A histidine sits midway along a helix of the DUF503 domain-containing protein from Thermotogota, with acidic side chains on either side and a stretch of strand nearby. This surface is the target, and the binder is a nanobody. The structures here are predictions, and every change in binding is a computer model's estimate rather than a measurement.

Target sequence: MNKPVCCKYEVTLRVDGLFSLKSKRSLVGRLKTVLGTRWKVCVCESHRQDDLKYIGLTIAYLASTRNQAEDILHRLGVALEEESNGIIESSELSTC

Starting nanobody: DVQLVESGGGLVQPGGSLRLSCAASESTISDYPMAWYRQGPGEQRELVAVIFVRGGKLYADSVKGRFTISRDNAKNMVYLLMSNLRPEDTAVYYCNRLSKEPWGQGTQVTVSS

Folding the sequences together gives this model.
Amino acid sequence: MNKPVCCKYEVTLRVDGLFSLKSKRSLVGRLKTVLGTRWKVCVCESHRQDDLKYIGLTIAYLASTRNQAEDILHRLGVALEEESNGIIESSELSTC
Amino acid sequence: DVQLVESGGGLVQPGGSLRLSCAASESTISDYPMAWYRQGPGEQRELVAVIFVRGGKLYADSVKGRFTISRDNAKNMVYLLMSNLRPEDTAVYYCNRLSKEPWGQGTQVTVSS
């Protein structure tokens, strides 16, 4: 029996060049919108909210196969770094 | 078309260490997230670690704190340093671009006393 894979991707991005929490909120908002619209994933800021050097996100998504779950992970990783101009410093994928 | 050759596996006692290597046939692997997977006896292949293009890393919970993935783009190499090995780490280990085919032959790691 083939069933969907439920995925939780927790990520800490290191971002240089943020000089205020207002500018960070703007970037976080753009990340949430772009990822949610383009990739049909759910995104929330889950940690490091008051840290100008980091953005902490938790992303949830469904995939129909493990290969698709990993393909989405690949695309999310690329998009996160490109849209933030930052680096995925640490991350973790959990499946349920 | 990139070929990947895994090496560095072997028999090791619990608590021991090994470094796995992954050699790519062409230079373009630096443009992709690279991953180590493993498949134990009678088990499905599972993701162990990922290194993203800018050097970010992801680890499975079962190996976090014990394994380290790295890459050397100049040499077209990806590495997995495994420390504090346990019997449940016994598996054939595979290197690949994240979510891509084909798979190589892998390298066997056996942790046994």

Residues are numbered sequentially along each chain, not by an antibody scheme. At the start, the nanobody's CDR1 touches that histidine, H74, while CDR3 lies along the same helix and CDR2 reaches across to the target's strands. Every change is made to the nanobody, and each variant is compared with the running best.

The first variant is F52R+G56N, both in CDR2. F52 rests against the target's G77 and I88, while G56 only grazes its E81, I87 and I88. The result is a much poorer predicted binder, with no reliable placement on the target. Arginine may suit the nonpolar patch badly, or asparagine may strain a turn that relies on glycine; the pair cannot tell us which.

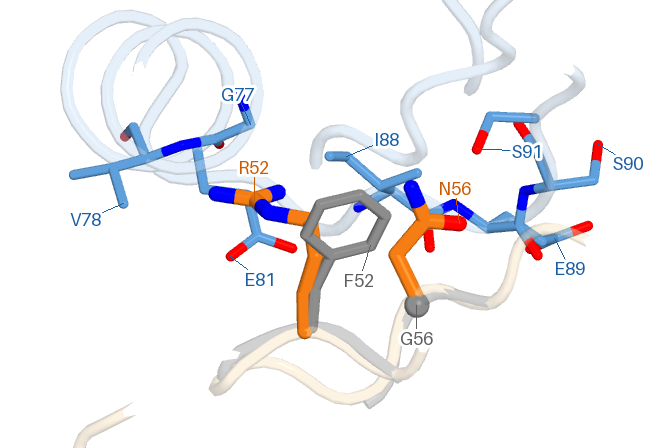
F52R+G56N laid onto the earlier pose near target G77, E81 and I88, with old side chains in gray, new ones in orange and target residues in blue. Each close-up shows one of several predicted models, with close polar atoms joined by dashes; the text goes by what most predictions agree on, which may be fewer bonds.

F52H+L58I alters the same phenylalanine along with CDR2's L58, which lies across the target's Y9, L73, S91, E92 and L93. This variant is a poorer predicted binder, and its position is uncertain. Histidine is smaller and more polar than phenylalanine, and isoleucine branches closer to the backbone than leucine, so either could loosen the fit.

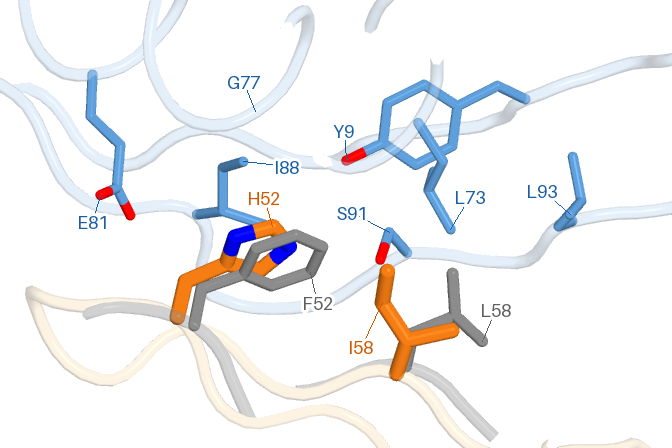
F52H+L58I beside target Y9, L73, G77, I88 and L93.

G56T+L58F puts larger side chains at the lightly touching glycine and at the leucine over the target's strands. A much poorer predicted binder results. The model cannot settle on a pose, and crowding at either position is a possible cause.

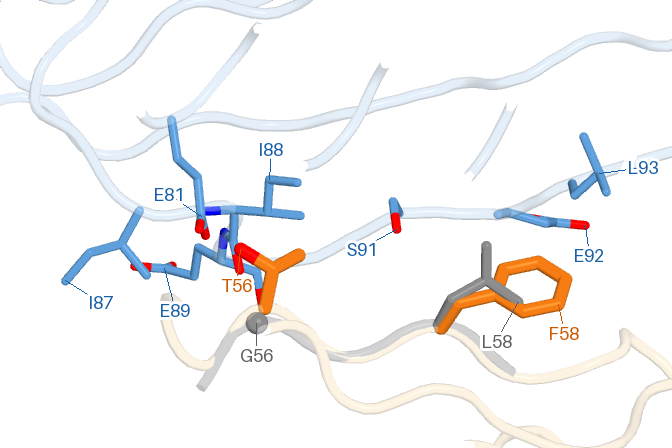
G56T+L58F laid onto the earlier pose, with target E81, I88, S91 and L93.

R54G+S99N spans two loops. In CDR2, R54 leans on the target's E81 and I87 and hydrogen-bonds to the backbone of its G86; in CDR3, S99 meets the target's E70 and D71. The pair makes a poorer predicted binder, without a dependable pose. Glycine has nothing to reach with, though asparagine may share the blame.

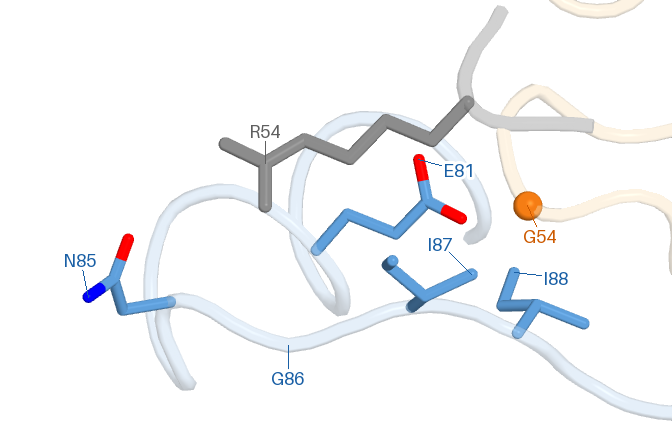
R54G near target E81, G86 and I87.

R54A+L58V shortens two CDR2 side chains, the arginine that reaches target G86 and the leucine that meets target Y9 and L93. This too is a poorer predicted binder. Its contacts cannot be read with confidence, but shorter residues plausibly leave gaps at both places.

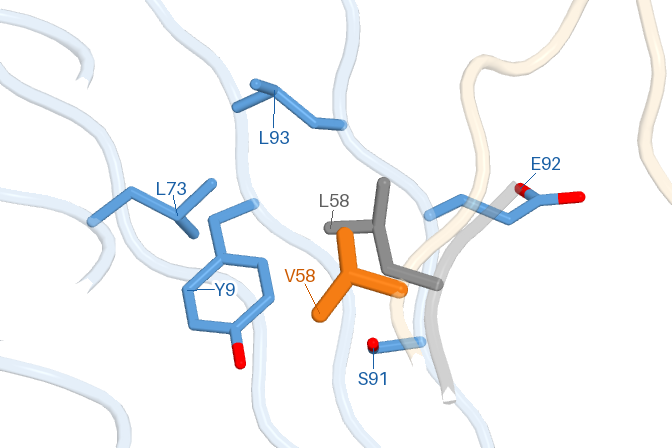
L58V facing target Y9, L73 and L93.

Y32E+S99G changes a CDR1 tyrosine with no steady target contact and the serine beside target E70 and D71. The variant is a better predicted binder and becomes the running best. E32 hydrogen-bonds to the target's H74, while G99 just brushes E70. A carboxylate is a natural partner for histidine, and removing the serine may ease the approach to the helix, but their contributions are not separated.

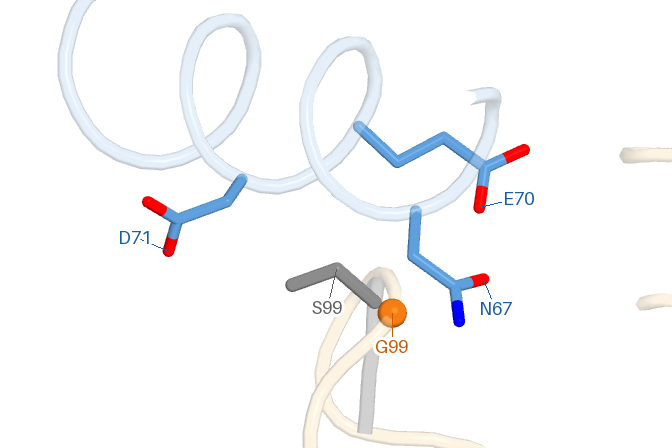
S99G beside target N67, E70 and D71.

R54G is now tried alone. In the running best, the arginine lies against the target's E81, N85, G86 and I87, with hydrogen bonds to all but the isoleucine. Without it, the nanobody is a much poorer predicted binder and has no convincing pose. A long, positively charged side chain probably helps fasten CDR2 where the target's acidic helix gives way to a loop.

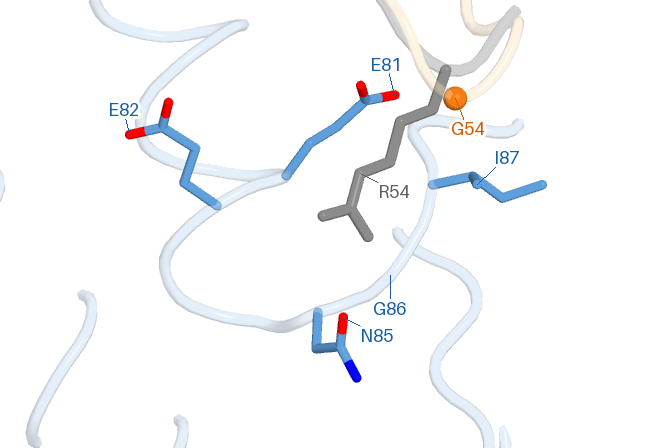
R54G with target E81, N85, G86 and I87.

L98K replaces the CDR3 leucine that nestles against the target's E70, L73 and H74. The lysine version is a much poorer predicted binder, and the model cannot place it reliably. Although E70 offers an opposite charge, the position probably calls for a compact nonpolar group against L73.

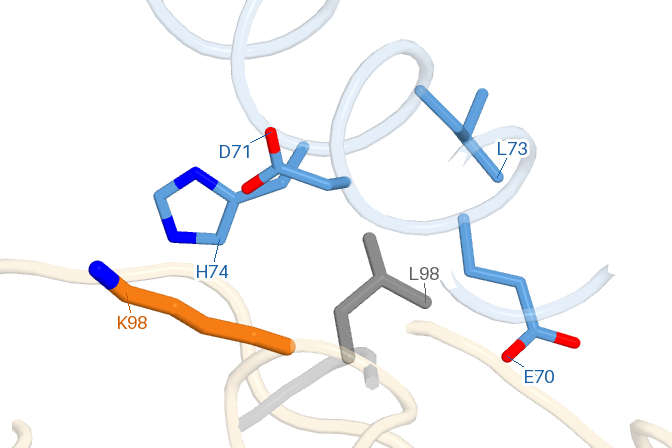
L98K laid onto the earlier pose beside target E70, L73 and H74.

L98Y offers the same three target residues an aromatic ring in place of leucine. It is also a much poorer predicted binder, with its pose in doubt. Tyrosine is longer, flatter and polar at the tip, which suggests that shape matters here as well as charge.

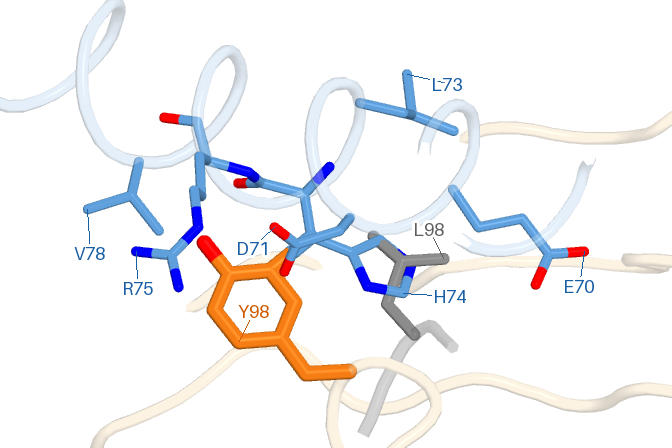
L98Y near target E70, L73, H74 and V78.

P33A+G99Q changes the CDR1 proline, which touches target H74 and V78, and the glycine that brushes target E70. Together they give a much poorer predicted binder with no trustworthy pose. Alanine may cover too little of the helix, or glutamine may crowd it.

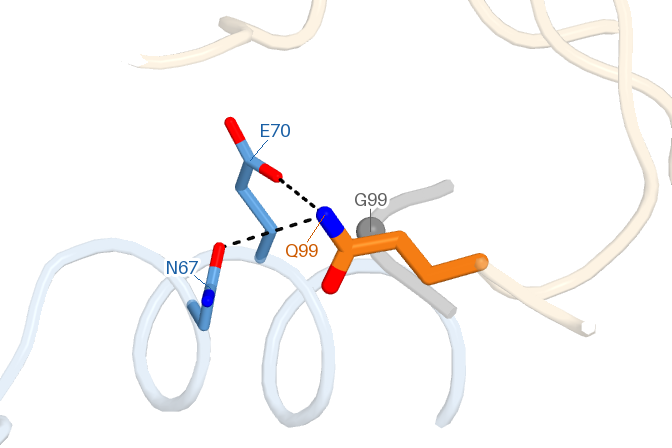
G99Q next to target N67 and E70.

P33I exchanges only that proline, on target H74 and V78, for a larger aliphatic residue. This is a better predicted binder, and the change is carried forward. I33 keeps the contact with H74 and meets the target's G77 instead of V78. A glycine leaves a shallow hollow in a helix surface, and isoleucine probably fills it better than proline does.

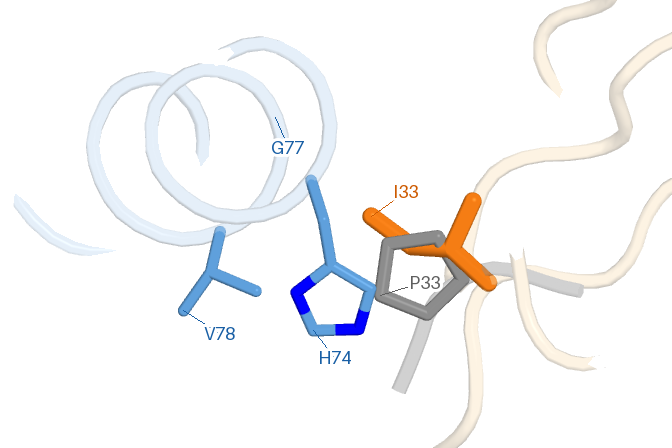
P33I against target H74, G77 and V78.

L98R returns to the leucine on target E70, L73 and H74. Arginine makes the nanobody a much poorer predicted binder, again without a settled pose. Like lysine and tyrosine, it is longer and more polar than leucine, so all three results point to a snug, nonpolar seat.

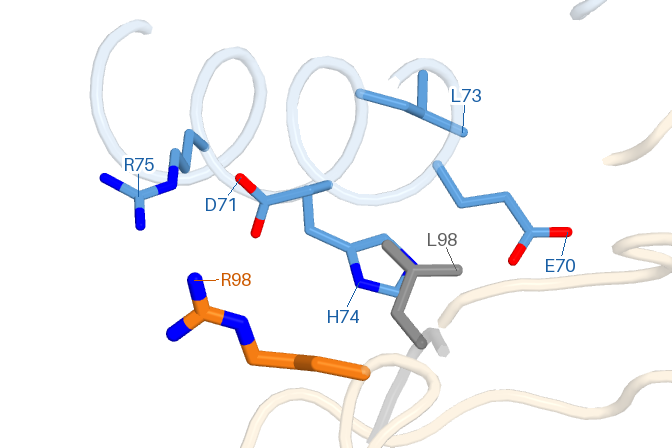
L98R among target E70, D71, L73 and H74.

R54H puts a ring in place of the arginine that lies along target E81 and I87 and bonds to the G86 backbone. The outcome is a much poorer predicted binder whose placement is unclear. Histidine can donate a hydrogen bond, but it is shorter and mostly uncharged, so it probably lacks both the reach and the attraction to E81.

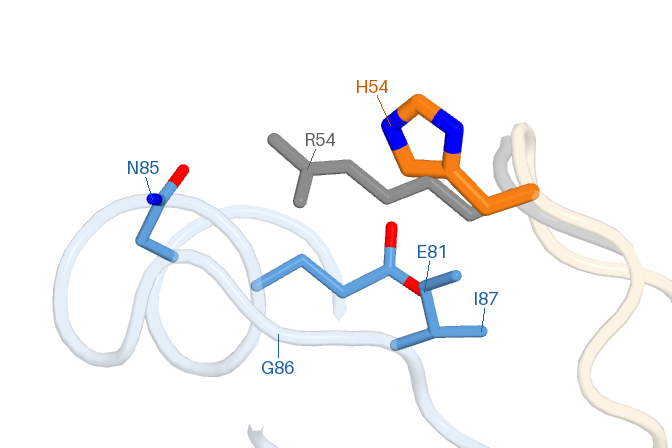
R54H near target E81, G86 and I87.

F52T tests the phenylalanine over target G77 and I88 by itself. With threonine, the design is a much poorer predicted binder and finds no secure pose. A broad nonpolar ring can lie close to a helix at a glycine, and a small polar residue presumably leaves that patch uncovered. The earlier variants with arginine and histidine are consistent with this reading.

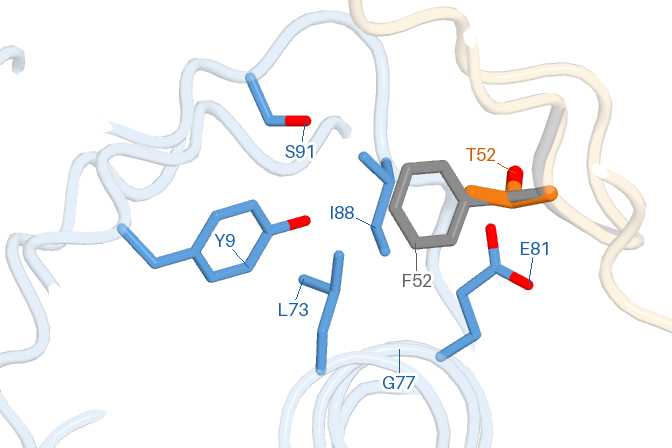
F52T laid onto the earlier pose, with target L73, G77 and I88.

I33Y+K57H changes the isoleucine on target H74 and G77 and a CDR2 lysine that now only skims target S91. This combination is a much poorer predicted binder. With no reliable pose to inspect, one guess is that tyrosine overfills the hollow, although an effect of K57H cannot be excluded.

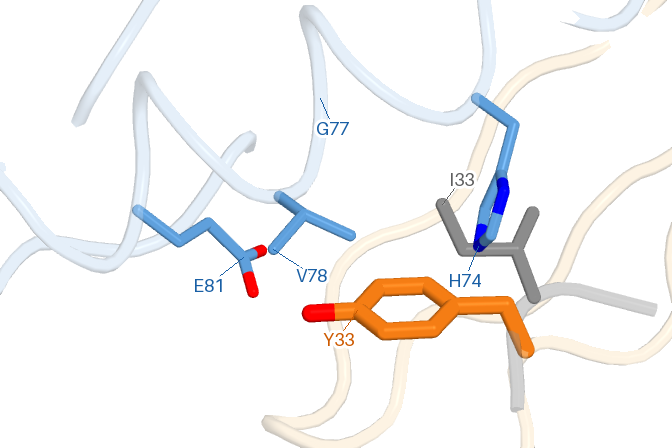
I33Y beside target H74, G77 and V78.

V53R+R54K alters neighbors in CDR2. V53 makes only glancing contact with target E81, while R54 holds the target's E81, I87 and G86 backbone. The variant is a better predicted binder and takes over as the running best. R53 forms a salt bridge with the target's E82, and K54 preserves the old arginine's contacts, as suits another long, positive side chain. Farther away, nanobody Q44 and the backbone of R45 gain hydrogen bonds to target R66. The added salt bridge is a likely contributor, but neither change is tested alone.

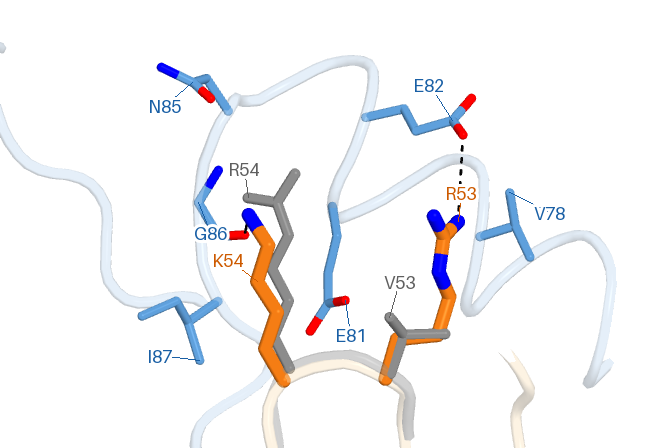
V53R+R54K with target E81, E82, G86 and I87.

L58W enlarges the leucine, which at this stage touches target Y9 and L93. Tryptophan gives a much poorer predicted binder that the model cannot seat with confidence. The variants with isoleucine, valine and phenylalanine here also lost ground, albeit with second changes, so leucine's particular shape seems to matter more than nonpolar bulk.

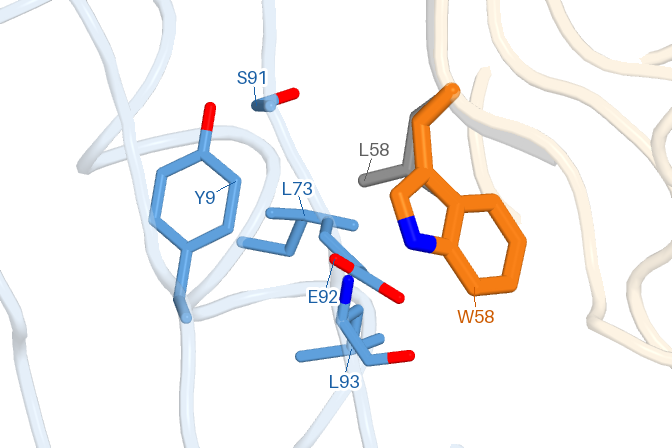
L58W laid onto the earlier pose near target Y9, L73 and L93.

T28P changes a CDR1 threonine that has no steady contact with the target. The design is a better predicted binder, and the proline is kept. P28 has no steady contact either, but the interface shifts elsewhere. Nanobody L58 regains target S91, the backbone of L98 hydrogen-bonds to target H74, and K100 forms a salt bridge with target D71. Meanwhile K100 leaves H74, and Q44 loses its bond to target R66. Proline may stiffen CDR1 in a useful shape, but no direct contact explains the gain.

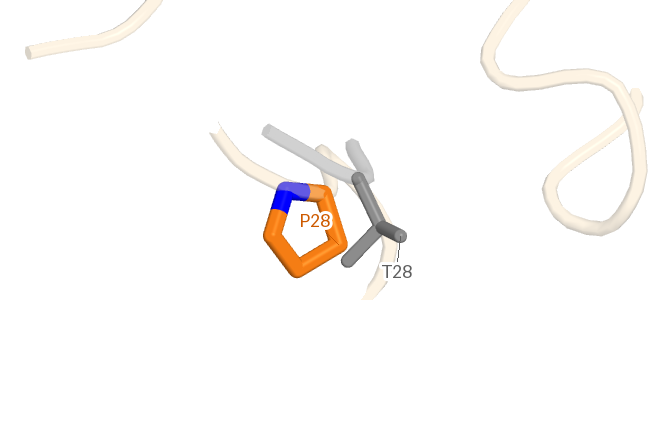
T28P, with no target residue close enough to be drawn.

The best design overall carries T28P+Y32E+P33I+V53R+R54K+S99G. It is a much better predicted binder than the starting nanobody, and its interface is modelled with confidence.

Final nanobody: DVQLVESGGGLVQPGGSLRLSCAASESPISDEIMAWYRQGPGEQRELVAVIFRKGGKLYADSVKGRFTISRDNAKNMVYLLMSNLRPEDTAVYYCNRLGKEPWGQGTQVTVSS

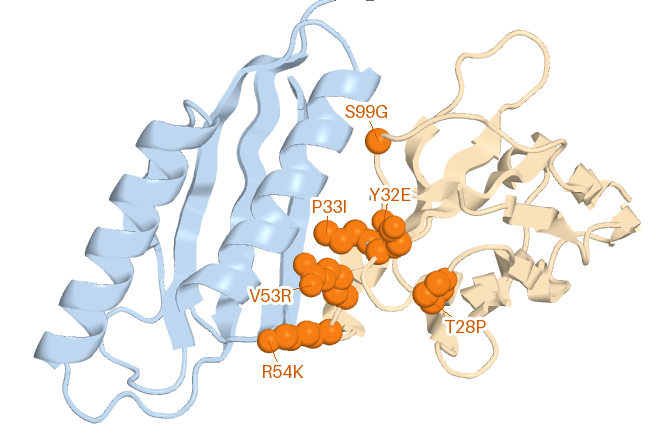
The final complex, with the target in pale blue, the nanobody in pale orange and the side chains that differ from the start as orange spheres.

Against this target, the predictions favor a closely fitted nonpolar center. The target's G77 hollow and its neighbors H74 and I88 take isoleucine at nanobody position 33 and phenylalanine at 52. Leucine at 98 suits the target's L73 and H74, and leucine at 58 suits its Y9, S91 and L93.

Around that center, the predictions favor polar partners for the target's acidic residues. Position 54 needs a long, positive side chain, arginine or lysine, to lie along target E81 and reach the G86 backbone. In the final model, nanobody R53, K64 and K100 pair with target E82, E92 and D71 respectively, and framework Y37 hydrogen-bonds to target E70. Proline at 28 is favored without touching the target. E32 and G99 are supported only as a pair, and E32's bond to target H74 is not among the final contacts.

The changes to avoid, on these predictions, are charged or bulky polar residues at 98, a small polar residue at 52, tryptophan at 58, and short or uncharged residues at 54. Positive charge appears useful at the acidic rim of the site, but it is no substitute for nonpolar fit in the middle.